The target is a cystatin-A-like protein from oysters (Ostreidae), possibly a single domain of it.

Target sequence: MVEVLQRDIKRKLPNGYYAGKPLPQFDAISFRTQVDFGMNYFIKVKTAPEMYIHVKIHRDRSHVARVRGVQVDKTLTEPIQAF

Starting antibody Fv, with heavy (HC) and light (LC) chains each numbered sequentially: VH: QVQLQESGPGLVKPSETLSLTCTVSGGSISSGENSWGWIRQPPGKGLEWIGSINGSGGTHYNPSLKSRVTISVDTSKNQFSLKMNSMTAADTAVYYCAREEPIVVSPELARFVFVFGYWGQGTLVTVSS VL: QSALTQPPSVSGAPGQRVAISCTGSSANVGDYDDVHWYQQLPRTAPKLLIYGDKNRPSGVPDRFSGSQSGTSASLVITGLQPEDEADYFCQSADLSQKREVFGTGTKVTVL

In silico complex, binder last:
């Protein structure tokens, strides 16, 4: 899911994230879910060594997934919270 | 085992506001990946979904009722509530609370369906002068 | 409204087969989610009977089966028994309106 939506997720990153360079990785680490007429996924994504973001993706009941938000400057151990 | 119990007045005067509460036991409203719904059934008639709320307070309402309905959660009491304004005789019904839960139907596709698997026993609300 | 339409009643003798249809208001098949079925015994809350068109929860006898084709879903009861006398509701979601929708309901009578 994050691979397919990678472009949409990157579009929501702040300008100058990782100095505007291509990200060295884009790995889903962990996630939580929440029912919201469909499913919300809150996903911890590793973008570089020691660099993490949390991504909110909504997958509707037709299985269409859309990026809803991105939180930057997360840590590996920081718990994923709904946003 | 999860159990739901409706509480509130059985009689409401026309134009007044209905206030119902659903108490959840055997499970947590705040911990689950579930949502919590209100469904009503006029005597001798079918079921009508009113709306649903998740543990974070996200709501979805039946568009035909949305202008006069508010659903809320109180995680400290493990309860969720329904307020419905401007009640009329047409709103006389048995009101059920229910838990909406995801069920995996295709693990390889990560496909879920969403069902009302647990219901309260229902409470009759009559709108009369 | 444009709810899921079911026949108001069906009947059968013990041991017979009955079928209940559940039809959307128009040819809007892509606008609805999967179909679920609920059994409501007299003066009780509904109970989930079939989910995801055809799946039975634990404890539901295999004489209950569900299917979907086109704009219509069907619940079939084979080997009809007196305890099957109840109201049956289909349920889906109108995806464009983000609305949970119940069918109009069918009373099953065992003769």
């Amino acid at each position: 899911m994050v691979e397919v939506l990678q472009r949409d997720i990157k579009r929501k990153l702040p300008n100058g994230y990782y100095a505007g360079k291509p990200l060295p990785q884009f790995d889903a680490i962990s996630f939580r879910t929440q029912v919201d007429f469909g499913m919300n996924y809150f996903i911890k994504v590793k973008t570089a060594p020691e660099m993490y973001i949390h991504v909110k993706i909504h997958r509707d009941r037709s299985h269409v997934a859309r990026v809803r938000g991105v939180q930057v400057d997360k840590t590996l151990t920081e718990p994923i919270q709904a946003f | 085992q999860v159990q739901l119990q409706e509480s509130g007045p059985g009689l409401v005067k026309p134009s007044e506001t209905l206030s119902l509460t659903c108490t959840v036991s055997g499970g947590s409203i705040s911990s689950g990946e579930n949502s919590w719904g209100w469904i009503r059934q006029p005597p001798g008639k079918g079921l009508e979904w009113i709306g649903s709320i998740n543990g974070s307070g996200g709501t979805h309402y039946n568009p035909s009722l949305k202008s006069r309905v508010t659903i809320s959660v109180d995680t400290s009491k493990n309860q969720f509530s329904l307020k419905m304004n401007s009640m009329t005789a047409a709103d006389t019904a048995v009101y059920y609370c229910a838990r909406e839960e995801p069920i995996v139907v295709s693990p390889e596709l990560a496909r879920f369906v969403f069902v009302f698997g647990y219901w309260g026993q229902g409470t009759l609300v009559t709108v009369s002068s | 409204q444009s709810a899921l339409t079911q026949p108001p009643s069906v009947s059968g003798a013990p041991g017979q087969r009955v079928a209940i249809s559940c039809t959307g208001s128009s040819a809007n098949v892509g606008d609805y989610d999967d179909v679920h079925w609920y059994q409501q015994l007299p003066r009780t809350a509904p109970k989930l009977l079939i989910y995801g068109d055809k799946n039975r929860p634990s404890g539901v006898p295999d004489r209950f089966s569900g299917s979907q084709s086109g704009t219509s879903a069907s619940l079939v009861i084979t080997g009809l028994q007196p305890e099957d006398e109840a109201d049956y509701f289909c349920q889906s979601a109108d995806l464009s309106q983000k609305r949970e929708v119940f069918g109009t309901g069918t009373k099953v009578t065992v003769l």

All structures and effects on binding described here are computed, not measured.

The first step swaps LC A93->N, and predicted affinity increases. In CDR-L3, alanine only grazes target F37 and R61. Asparagine reaches farther, resting against the ring of F37 and hydrogen bonding to R61, which probably explains the gain. Nearby, LC D33 and LC D34 form hydrogen bonds to target S62 and H63 respectively, although the heavy chain gives up some contact with target Q34 and V35. This design becomes the reference, the best so far and the basis for the next swap.

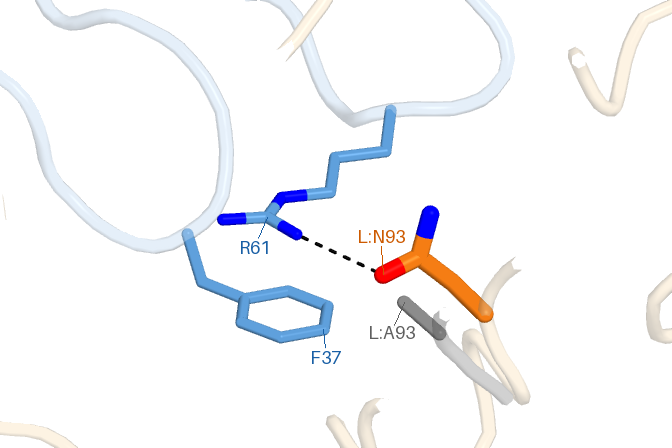
LC A93->N beside target F37 and R61, with the old side chain in gray, the new one in orange and target residues in blue. These views use one predicted model apiece and draw its polar contacts as dashes; the text counts only contacts that most of the models share.

The next step, HC S56->L + LC K98->I + LC R99->E, is expected to reduce affinity. Leucine makes fuller contact with target Q34 than serine does. However, LC I98 retains little of the lysine's packing against target F37, and LC E99 loses the arginine's marginal contact with it. Thinner coverage of that aromatic ring is a plausible cost, though the swaps cannot be judged separately. The reference stays.

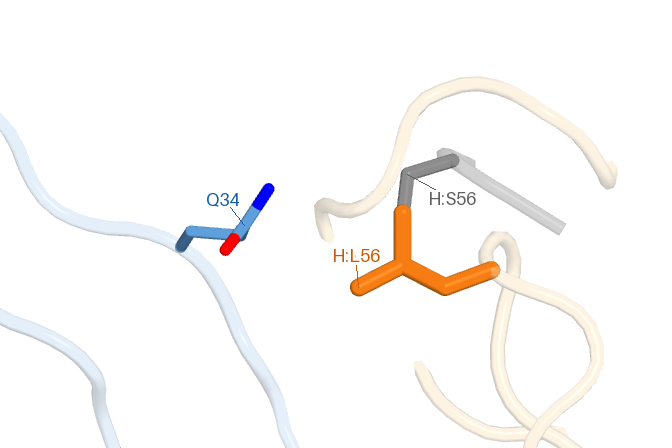
HC S56->L with target Q34.

HC R111->Y, in CDR-H3, is predicted to be deleterious. Arginine lies against target R59 and H63, placing its positive charge close to that of R59. Tyrosine keeps both contacts and removes the like-charge pairing, which would seem helpful. Yet the backbone of neighboring HC A110 loses its hydrogen bond to target R59, and LC D33 loses its bond to target S62. The loop may accommodate a rigid ring poorly, and the swap is dropped.

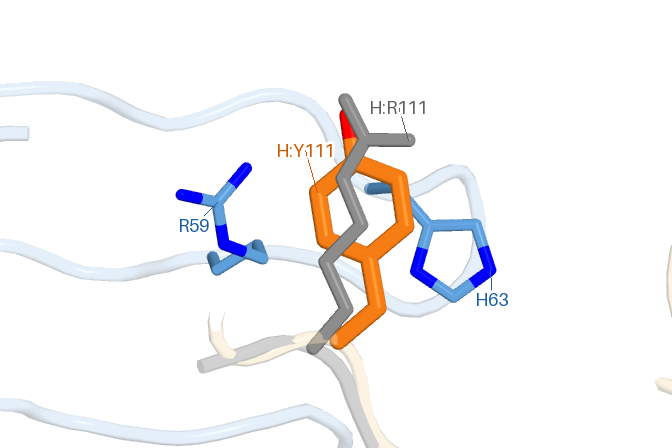
HC R111->Y with target R59 and H63.

With HC G32->R + HC E101->T + LC D33->N, predicted affinity decreases. HC R32 preserves the glycine's backbone hydrogen bond to target V35 but brings a positive charge near the target's own R32. LC N33 lacks the aspartate's hydrogen bond to target S62, while HC position 101 has no stable target contact with either side chain. Repulsion and the lost bond could both contribute, despite new hydrogen bonds from CDR-H2. None of these swaps is kept.

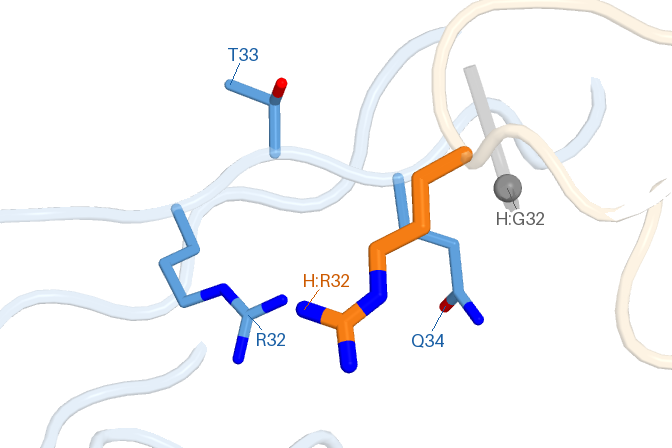
HC G32->R with target R32, T33 and Q34.

Combining HC N34->V + HC S35->M + LC D33->I is expected to reduce affinity sharply. In CDR-H1, methionine turns a glancing contact with target V35 into proper packing, while valine stays as peripheral as the asparagine it replaces. In CDR-L1, the isoleucine side chain cannot hydrogen bond to target S62 and finds no other partner. These contacts hardly explain so large a drop; replacing polar residues with hydrophobic ones may also disturb the loops themselves. The reference is unchanged.

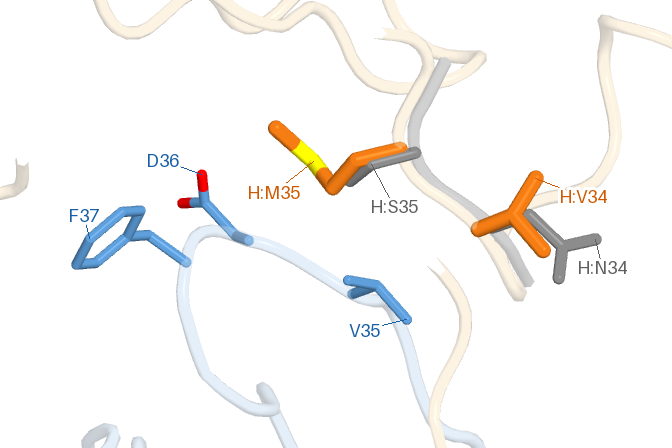
HC S35->M + HC N34->V with target V35, D36 and F37.

Predicted affinity decreases with HC N54->W in CDR-H2. The asparagine sits at the margin of target V35 and D36, whereas tryptophan lies against D36 and F37. At the same time, LC L95 loses its packing with target F37 and D60, and the bond from LC D33 to target S62 disappears. The large ring seems to win its contacts at the light chain's expense, so a swap has to be judged across the whole interface. Asparagine stays.

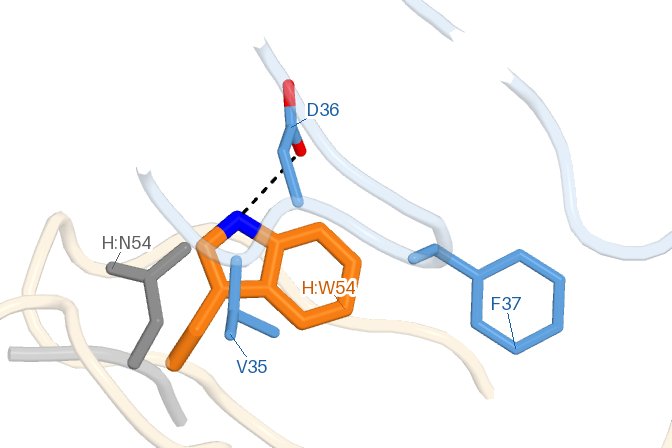
HC N54->W with target V35, D36 and F37.

The step HC E100->D is predicted to be deleterious. Either acid at this CDR-H3 position forms a salt bridge with target R61, so the contacts do not explain the difference. Aspartate is one methylene shorter and may reach the arginine with poorer geometry. The reference keeps glutamate.

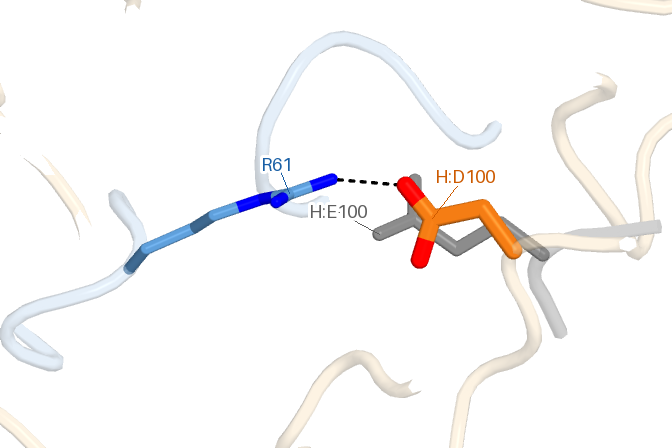
HC E100->D with target R61.

Next comes HC N34->T + HC H60->F + LC E100->D, and predicted affinity falls. HC position 34 still only brushes target V35, phenylalanine sits against target F37 as histidine does, and the shorter LC acid still pairs with target R61. No change in contacts accounts for the result, and all three swaps are set aside.

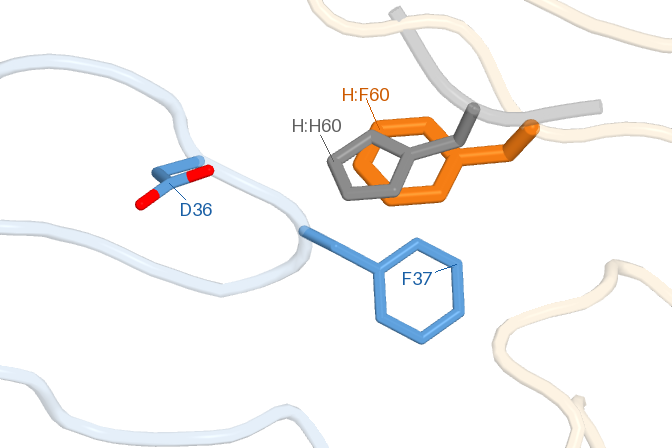
HC H60->F with target D36 and F37.

HC A110->I, in CDR-H3, is expected to enhance affinity. Alanine engages the target through its backbone, which hydrogen bonds to Y41 and R59. Isoleucine preserves those bonds and adds side-chain packing against target F31 and Y41, both aromatic strand residues. The likely benefit is extra hydrophobic burial from a position whose backbone is already anchored. That apparently outweighs the contacts with target V35 lost by HC G32 and HC P102. The reference now carries HC I110 as well as LC N93.

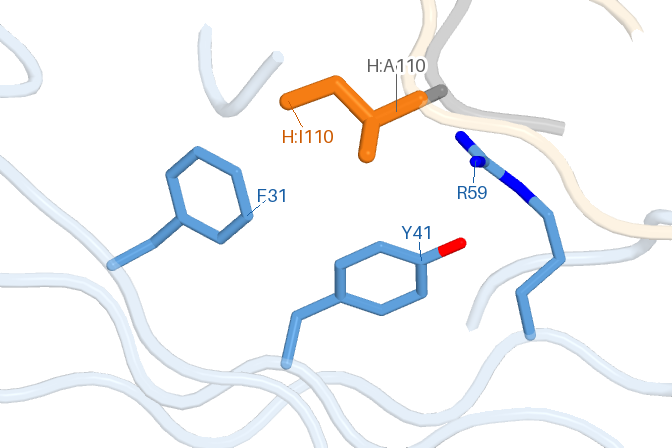
HC A110->I with target F31, Y41 and R59.

When LC D33->N is made alone, predicted affinity decreases. Aspartate hydrogen bonds to target S62, while asparagine, of similar size but uncharged, makes no lasting target contact. A carboxylate is generally a stronger acceptor for a serine hydroxyl than an amide is, which may be the reason. This also fits the earlier losses in combinations that place asparagine or isoleucine here. Aspartate is retained.

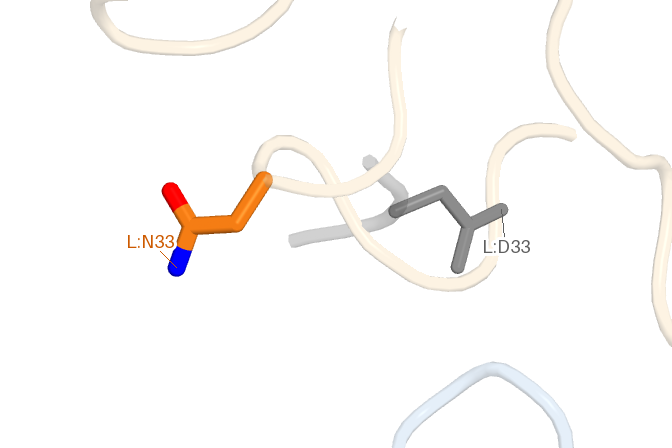
LC D33->N, with the old binder laid onto the new pose and no target residue near enough to be drawn.

The combination HC G32->N + HC E33->Q + LC R99->A is predicted to be deleterious. Locally, CDR-H1 gains on its faint contacts with target V35: HC N32 lies against target Q34 and bonds backbone to backbone with V35, and HC Q33 hydrogen bonds to target T33. LC position 99 remains at the edge of target F37. Across the interface, however, HC I110 loses its packing with target F31 and Y41 and its backbone bond to Y41. That loss may outweigh the new polar contacts, and the reference stands.

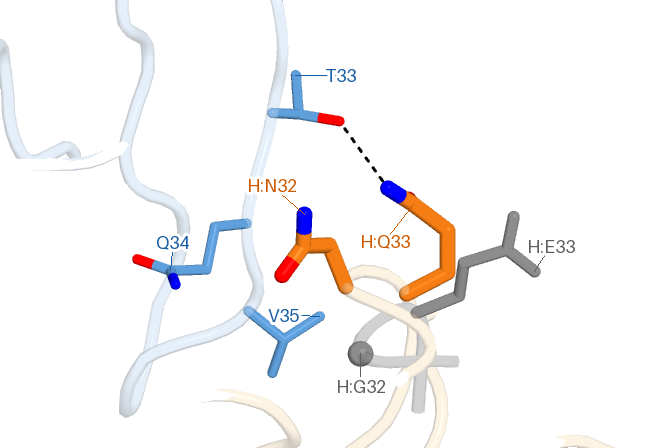
HC G32->N + HC E33->Q with target T33, Q34 and V35.

With HC G32->N + HC R111->D + LC Y32->G, predicted affinity increases. HC N32 again engages target Q34 and V35, this time with the HC I110 contacts intact. HC D111 keeps the arginine's packing against target R59 and H63 and adds a salt bridge to R59 and a hydrogen bond to H63. LC G32 comes just within reach of target R61, S62 and H63, whereas tyrosine has no stable contact. CDR-H2 also gains hydrogen bonds to target Q34 and D36.

Reversing the charge opposite target R59 is an appealing explanation, since aspartate supplies an attraction that neither arginine nor tyrosine can. Still, no variant isolates it, so the credit belongs to the set. All three swaps enter the reference.

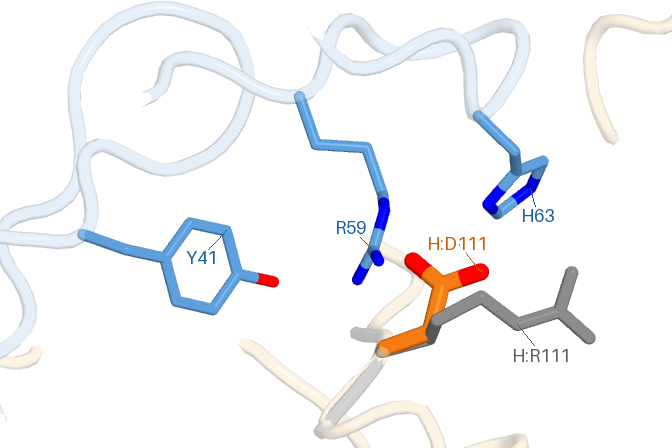
HC R111->D with target Y41, R59 and H63.

LC R99->K is predicted to be roughly neutral. Both side chains are long and positive, and both only skim target F37 from CDR-L3, so the target probably sees little difference. The reference keeps arginine.

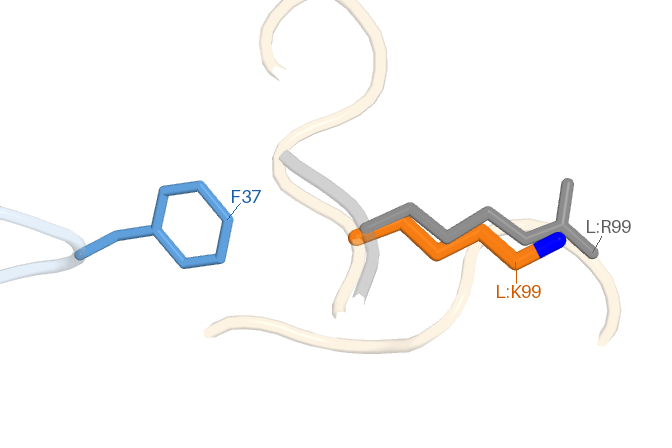
LC R99->K with target F37.

Predicted affinity drops steeply with HC E100->Q + HC D111->H + HC F114->V, all in CDR-H3. Glutamine forfeits the salt bridge to target R61. Histidine holds on to target H63 but loses the salt bridge and packing with R59. Valine reaches only target V35, whereas phenylalanine spans V35, G38, M39 and R61. The backbone bond from HC L109 to target R59 also goes. Removing charge pairing and broad packing together plausibly explains the size of the loss, though each swap's share is unknown. None is carried forward.

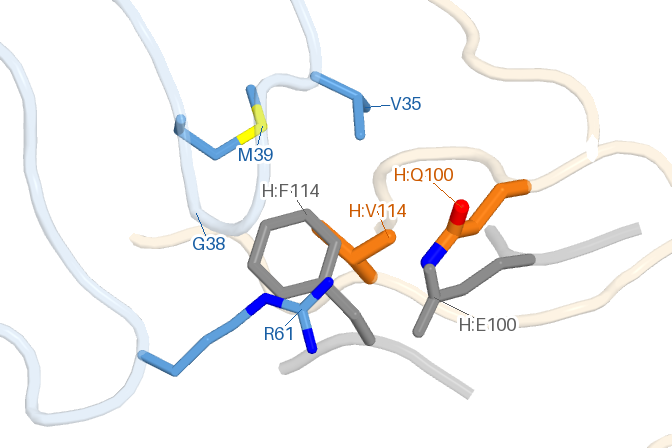
HC F114->V + HC E100->Q with target V35, G38, M39 and R61.

The step HC S56->G + HC I110->F + LC L95->T is expected to reduce affinity greatly. Glycine gives up the serine's hydrogen bond to target Q34. HC F110 keeps the backbone bond to target R59 but loses the bond to Y41 and the packing against F31 and Y41. Phenylalanine may simply fit poorly where alanine is too small to pack and isoleucine fits well. Threonine maintains the leucine's contact with target D60 and adds packing and a hydrogen bond to S62, apparently without compensating. The reference stays.

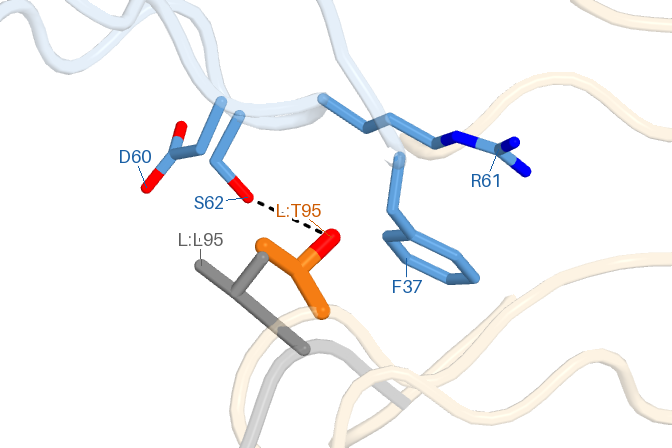
LC L95->T with target F37, D60, R61 and S62.

The best design overall is therefore HC G32->N + HC A110->I + HC R111->D + LC Y32->G + LC A93->N. Its predicted affinity is far higher than that of the starting antibody, and its interface is modelled with confidence.

Final sequence: VH: QVQLQESGPGLVKPSETLSLTCTVSGGSISSNENSWGWIRQPPGKGLEWIGSINGSGGTHYNPSLKSRVTISVDTSKNQFSLKMNSMTAADTAVYYCAREEPIVVSPELIDFVFVFGYWGQGTLVTVSS VL: QSALTQPPSVSGAPGQRVAISCTGSSANVGDGDDVHWYQQLPRTAPKLLIYGDKNRPSGVPDRFSGSQSGTSASLVITGLQPEDEADYFCQSNDLSQKREVFGTGTKVTVL

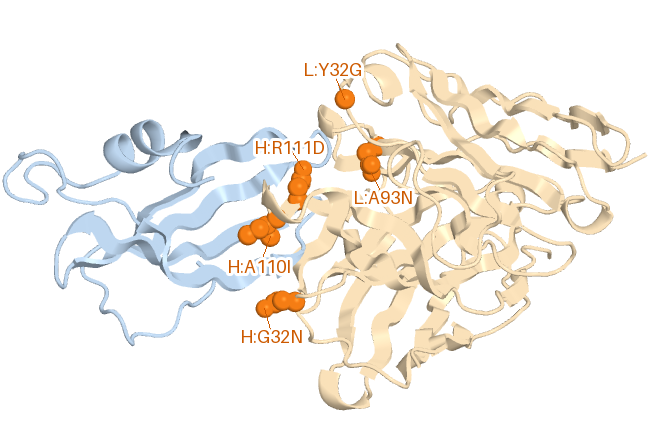
The whole final complex, with the target in pale blue, the binder in pale orange and side chains that differ from the start as orange spheres.

Against this target, the predictions favor acids facing the arginines R59 and R61. Target R61 pairs with HC E100 and LC E100 and hydrogen bonds to LC N93. Glutamate is preferred over aspartate at HC position 100, and possibly at LC position 100 too. Target R59 pairs with HC D111 and bonds to the backbone of HC L109 and HC I110. An acidic CDR-L1 suits the adjoining polar residues: in the final model, LC D31 bonds to target S62 and LC D34 to target H63. Every tested replacement of LC D33 comes with lower predicted affinity.

The predictions also favor closely fitted side chains over the target's hydrophobic residues. These are a branched aliphatic at HC position 110 against target F31 and Y41, and HC P102, HC F112 and HC F114 over the patch around target V35 and M39. Target F37 is surrounded by HC H60, LC N93, LC K98 and LC E100. Along target Q34 to D36, compact polar residues such as HC N32, HC N54 and HC S56 join HC H60 in supplying hydrogen bonds.

The computed results argue against large aromatics at HC positions 54 and 111. Less certainly, because the swaps come in combinations, they also disfavor phenylalanine at HC position 110, a positive charge near target R32, neutralizing the CDR-H3 acids that face the arginines, and shrinking HC F114.